The target was precorrin-2 dehydrogenase from Bacillota.

Target sequence: MSALYPVLVKLEGELCLVIGGGRVAERKVKSLLEAGARVRVISPRLTADLQALADAGVIEYRRGRYRPGDVEGAFLVISATNDPAANRMVAADCRERRLLLNAVDDPENCTFFVPACVRRGDLTIAVSTGGQSPLLARRLREKLEREYGPLYGDYLALIGRIRHNIIRSVSDPVRKEQLLEALCAPEILDALENGDYDRVKELVGSVDYGGGS

Starting minibinder: MSEERLEELRRRLEEAEAEAERTVDFEAFAEAIIDFVLELSKDPENIDAAIRELYEKLALLKRFREKRARRR

All structures here were computed, so every effect on binding is a prediction rather than a measurement.

## Round 1: Pro44, Ile51 and Glu66

With three mutations present, proline 44 to glutamine, isoleucine 51 to phenylalanine and glutamate 66 to histidine, the binder's hold was predicted to loosen sharply. On its third helix, Pro44 had rested against the target's Ser169, Ile51 against Leu179, Ala182 and Tyr209, and Glu66 had hydrogen-bonded to Tyr197.

The variant could not be placed reliably on the target. A phenyl ring may have been too bulky at 51, but no mutation was tested separately. The starting design remained the reference, the best design so far.

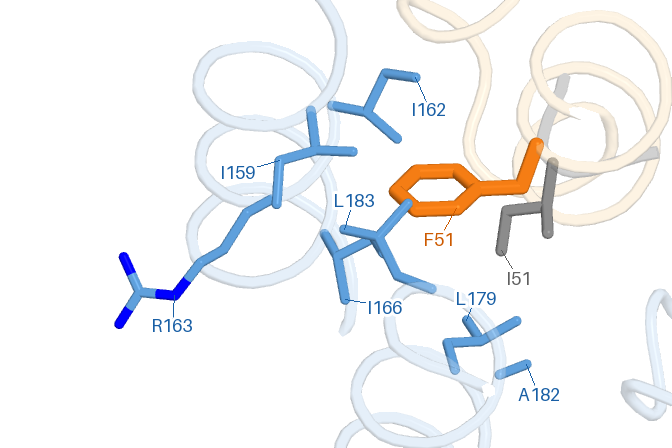
Isoleucine 51 to phenylalanine, overlaid on the earlier pose, with the old side chain gray, the new one orange and target residues, including Leu179, Ala182 and Leu183, blue. In every panel, a dashed line is a polar contact in that particular model; only those that persist from model to model count as bonds in the text.

## Round 2: Lys67

Carrying lysine 67 to arginine, the binder was predicted to bind much like the reference. Neither positively charged side chain made lasting contact with the target from this spot late in the third helix. Lysine stayed.

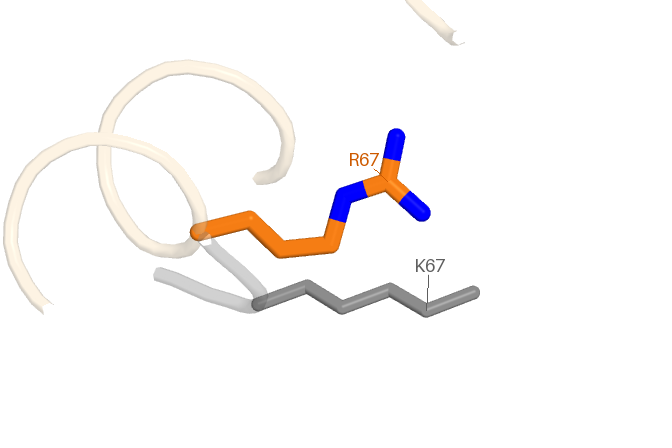
Lysine 67 to arginine, with no target residue near enough to draw.

## Round 3: Ile33

Here's what isoleucine 33 to alanine did: it raised predicted affinity. Ile33, on the binder's second helix, had leaned on the target's Leu158, which alanine only grazed. Less bulk may have let the helix settle more comfortably, though the contacts alone did not explain the gain. This variant became the reference.

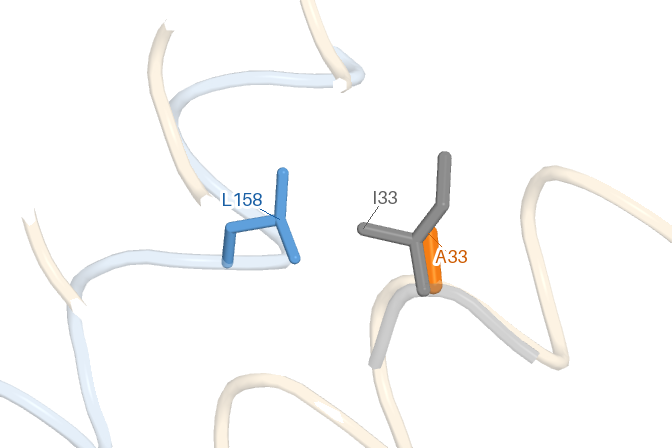
Isoleucine 33 to alanine beside the target's Leu158.

## Round 4: Glu56

The binder bearing glutamate 56 to tryptophan was expected to stick about as well as the reference. From the third helix, Glu56 had hardly reached the target's Val204, while tryptophan lay against both Val204 and Lys201. The added contact brought no clear benefit, and the mutation was dropped.

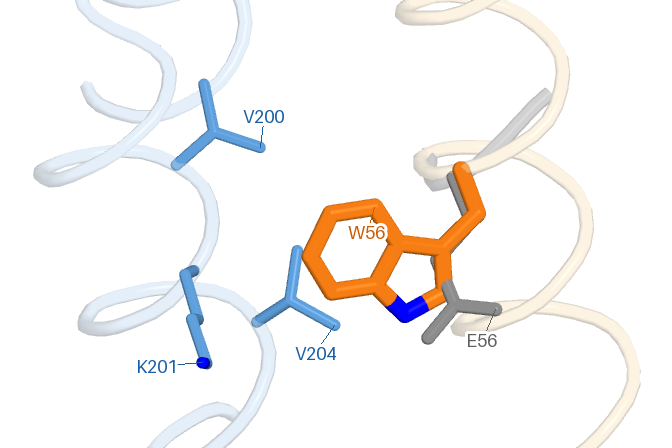
Glutamate 56 to tryptophan near the target's Val200, Lys201 and Val204.

## Round 5: Ser41

The binder was changed by serine 41 to leucine, and a large loss of predicted binding followed. Ser41, on the second helix, had fitted against the target's Ile162 and hydrogen-bonded to Asn165. With leucine, no dependable bound arrangement emerged. Leucine is larger and has no hydroxyl, so crowding, the missing bond or both were plausible causes. Serine was retained.

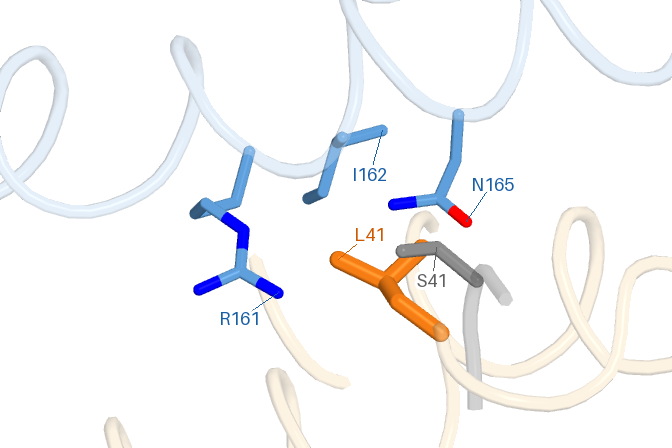
Serine 41 to leucine with the target's Arg161, Ile162 and Asn165.

## Round 6: Leu38

Once leucine 38 to aspartate was in place, the binder's modelled grip tightened. Leu38, on the second helix, had lain against the target's Arg161. Aspartate kept that contact and added hydrogen bonds to Asn165, including through the backbone. An acidic group probably suited these positive and polar neighbours better than a hydrocarbon.

Elsewhere, the binder's Ala50 and Leu54 now met the target's Ile162 and its Lys62 met Leu151, while its Ile51 left Leu179. Asp38 joined the reference.

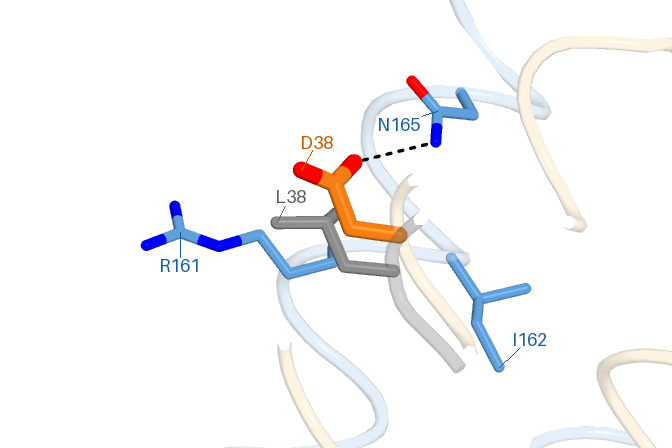
Leucine 38 to aspartate among the target's Arg161, Ile162 and Asn165.

## Round 7: Ile47

With isoleucine 47 to leucine, the binder was predicted to bind about like the reference. Both isomers, early in the third helix, nestled against the target's hydrophobic Ile166 and Leu179.

The binder's Ile51 regained Leu179, while its Ala50 lost Ile162 and its Asp38 lost the hydrogen bonds to Asn165, suggesting those bonds were not aspartate's whole advantage. Isoleucine stayed.

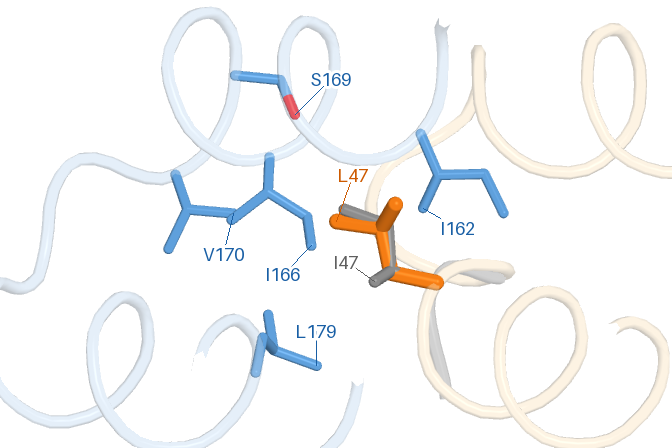
Isoleucine 47 to leucine near the target's Ile166, Val170 and Leu179.

## Round 8: Arg52

Mutating arginine 52 to alanine left predicted affinity essentially unchanged. The long third-helix side chain had stretched across the target's Val204 and Tyr209, whereas alanine merely brushed Val204. Those contacts seemed dispensable, but the mutation was not carried forward.

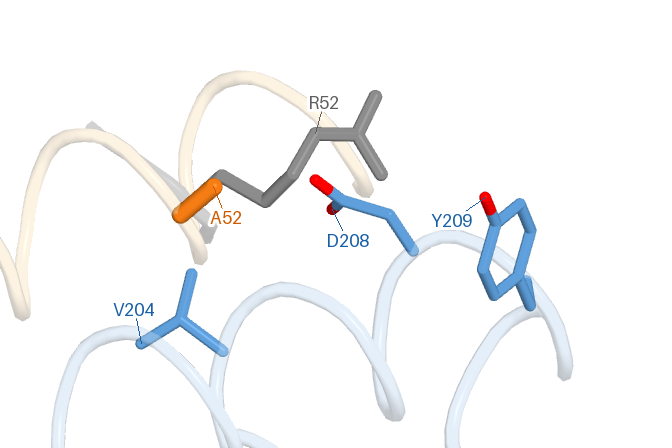
Arginine 52 to alanine with the target's Val204, Asp208 and Tyr209.

## Round 9: Val37, Asp38 and Arg65

The binder bearing valine 37 to glutamate, aspartate 38 to threonine and arginine 65 to lysine was expected to stick worse than the reference. On the second helix, Val37 had touched the target's Ile162, and glutamate touched Leu158 too, bringing a charge to a hydrophobic patch. Thr38 kept the target's Arg161 but bonded to Asn165 only through the backbone. On the third helix, Lys65 preserved the salt bridge to the target's Asp154 but lost Pro150.

The poorly matched charge or the missing aspartate could have hurt, though their effects were inseparable. The reference stood.

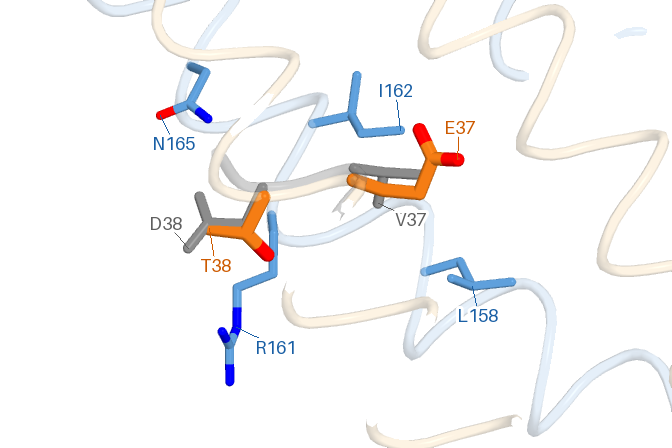
Aspartate 38 to threonine and valine 37 to glutamate beside the target's Leu158, Arg161, Ile162 and Asn165.

## Round 10: Leu54

The binder received leucine 54 to tyrosine, with no net effect on predicted binding. Leu54, on the third helix, had sat among the target's Leu158, Ile159 and Ile162. Tyrosine kept these neighbours, reached Leu183 and hydrogen-bonded to its backbone. The cost of burying a polar hydroxyl may have offset the additions. Tyrosine was not adopted.

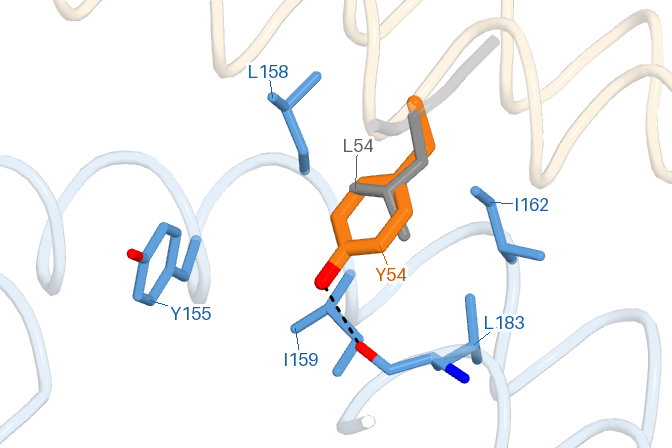
Leucine 54 to tyrosine among the target's Leu158, Ile159, Ile162 and Leu183.

## Round 11: Ala30, Leu54 and Glu66

Given alanine 30 to leucine, leucine 54 to methionine and glutamate 66 to aspartate, the binder's hold was predicted to tighten. Ala30, on the second helix, had made no consistent contact, but leucine reached the target's Asp154 and Leu158. Flexible Met54 kept leucine's partners and added the target's Leu183 without introducing a hydroxyl. The shorter Asp66 gave up the hydrogen bond to the target's Tyr197.

Broader hydrophobic contact was a plausible explanation, although no single mutation could take the credit. All three entered the reference.

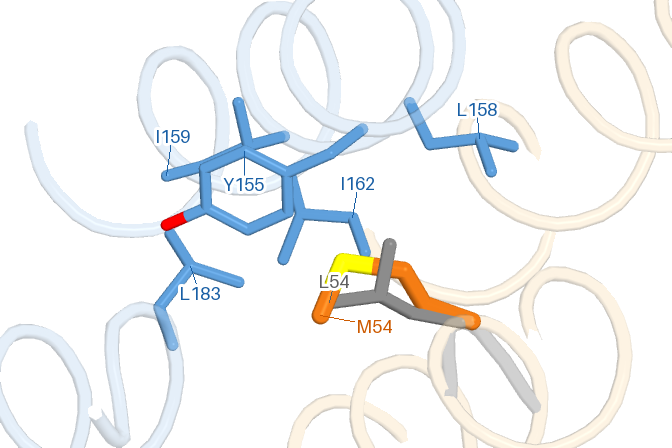
Leucine 54 to methionine among the target's Leu158, Ile159, Ile162 and Leu183.

## Round 12: Leu58, Leu61 and Arg63

Carrying leucine 58 to valine, leucine 61 to tyrosine and arginine 63 to methionine, all on the third helix, the binder was predicted to bind worse than the reference. Leu58 had spanned the target's Leu151, Asp154, Tyr155, Leu158 and Leu192, and valine fell short of Asp154 and Leu158. Tyr61 added a hydrogen bond to the target's Asp154, and Met63 still rested on Tyr197.

Valine, smaller and less comfortable in helices, was a likely but unproven culprit. None of the mutations was kept.

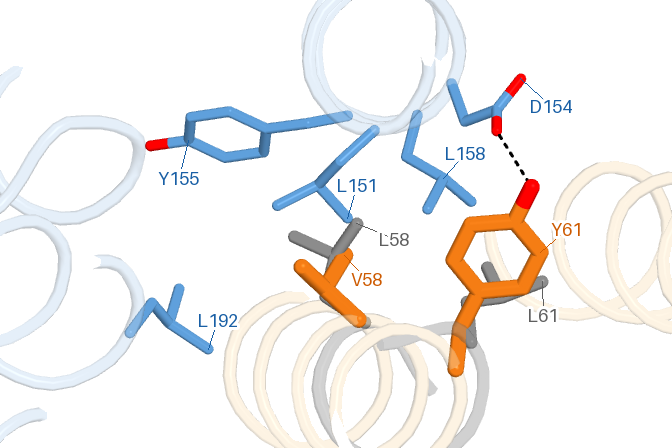
Leucine 58 to valine and leucine 61 to tyrosine with the target's Leu151, Asp154, Tyr155, Leu158 and Leu192.

## Round 13: Lys62

Here's what lysine 62 to alanine did: it kept computed affinity about level. From the third helix, lysine had touched the target's Leu151, Leu192, Glu193 and Tyr197. Alanine retained Leu151 and Tyr197, with a backbone hydrogen bond to the latter, so the long charged side chain appeared optional. The reference was unchanged.

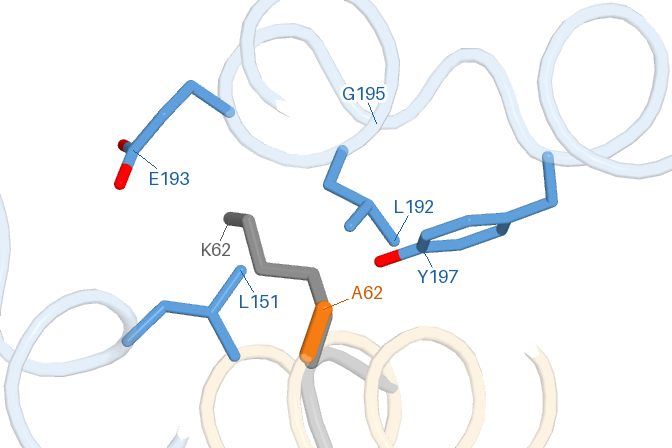
Lysine 62 to alanine near the target's Leu151, Leu192, Glu193 and Tyr197.

## Round 14: Ile47 again

Bearing isoleucine 47 to leucine, the updated binder was expected to stick about as well as the reference. Leucine again met the target's Ile166 and Leu179, suggesting that the exact branching mattered little here. The binder's Arg63 lost touch with the target's Tyr197 at no evident cost. Isoleucine was kept.

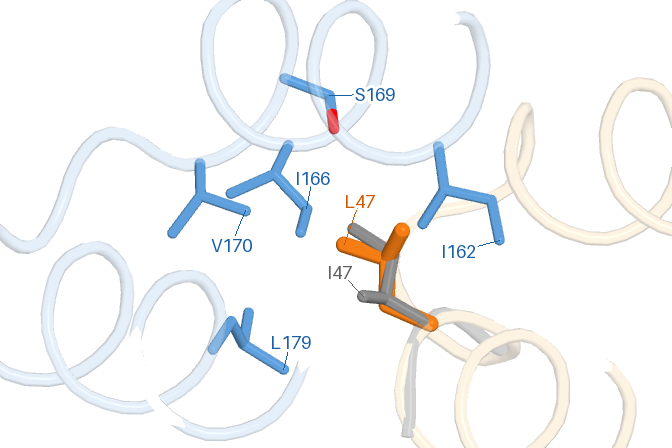
Isoleucine 47 to leucine beside the target's Ile162, Ile166 and Leu179.

## Round 15: Leu30, Ala50 and Leu58

The binder was changed by leucine 30 to asparagine, alanine 50 to arginine and leucine 58 to tyrosine, and predicted binding was severely impaired. Both leucines had helped cover the target's Leu158, while Ala50, on the third helix, had just skimmed Ile162.

No trustworthy complex emerged, leaving the new contacts unknown. Adding polarity, charge and bulk to a largely hydrophobic interface may have spoiled the fit. The variant was set aside.

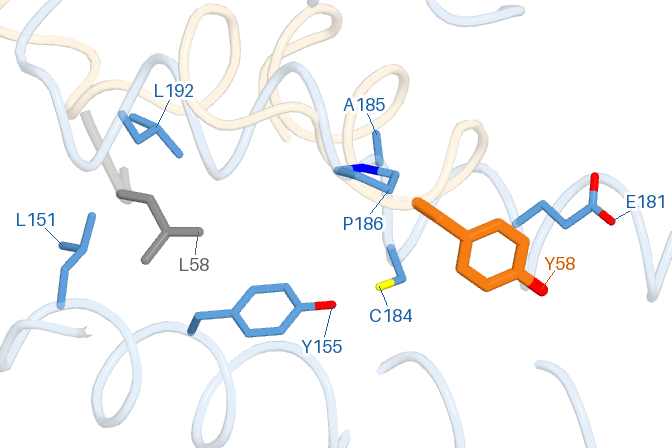
Leucine 58 to tyrosine, overlaid on the earlier pose, with target residues including Leu151, Tyr155 and Leu192.

## Round 16: Leu30, Asp38 and Lys42

With leucine 30 to isoleucine, aspartate 38 to isoleucine and lysine 42 to asparagine in its second helix, the binder's modelled hold loosened. Ile30 lost the target's Leu158 and scarcely reached Asp154. In this reference, Asp38 had formed a salt bridge with the target's Arg161 and hydrogen bonds with Asn165, whereas Ile38 simply leaned on Arg161. Asn42 hydrogen-bonded to Asn165, which lysine had only grazed.

That bond apparently could not offset the combined losses, and the reference stayed.

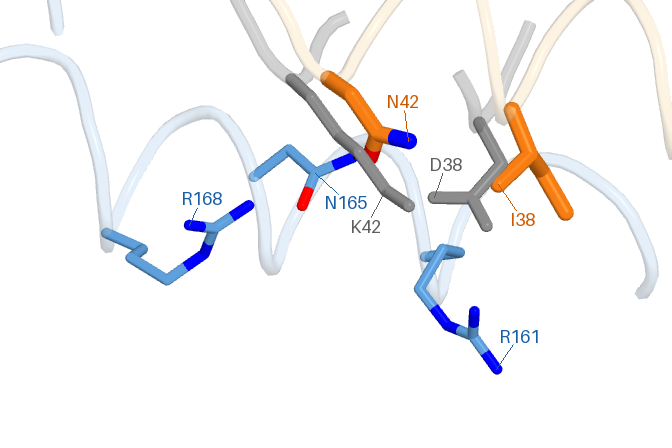
Aspartate 38 to isoleucine and lysine 42 to asparagine with the target's Arg161, Asn165 and Arg168.

## What the predictions favored

The best design came from round 11 and was predicted to bind far better than the start. It carried Leu30, Ala33, Asp38, Met54 and Asp66.

Final sequence: MSEERLEELRRRLEEAEAEAERTVDFEAFLEAAIDFVDELSKDPENIDAAIREMYEKLALLKRFRDKRARRR

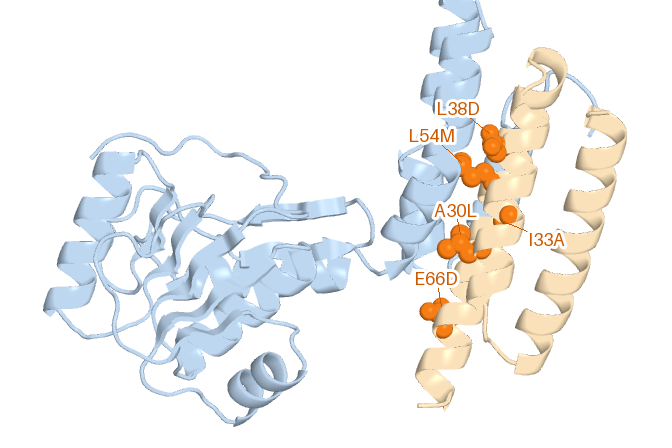
The final complex, with the target pale blue, the binder pale orange and side chains that differ from the start as orange spheres.

The predictions favored a hydrophobic core built from two binder helices. Leu30, Ile34, Val37, Met54 and Leu58 covered the target surface around Leu158 and Ile162. The binder's Ile47, replaceable by leucine, met Ile166 and Leu179, and its Ile51 met Ala182 and Leu183. Its Tyr55, never varied, combined hydrophobic contact with hydrogen bonds to the target's backbone.

Around that core, they favored matched polar groups: aspartate at binder position 38 facing the target's Arg161 and Asn165, and a small serine at 41. The binder's Asp48 and Arg65 formed salt bridges with the target's Arg175 and Asp154. Alanine beat isoleucine at binder position 33, while the mutations tried at 52, 56, 62 and 67 mattered little.

The clearest thing to avoid was leucine at 41. With less certainty, because the mutations came in groups, the predictions also argued against charges at 37 or 50, an aromatic ring at 51, resizing Leu58, and giving up Leu30 or Asp38.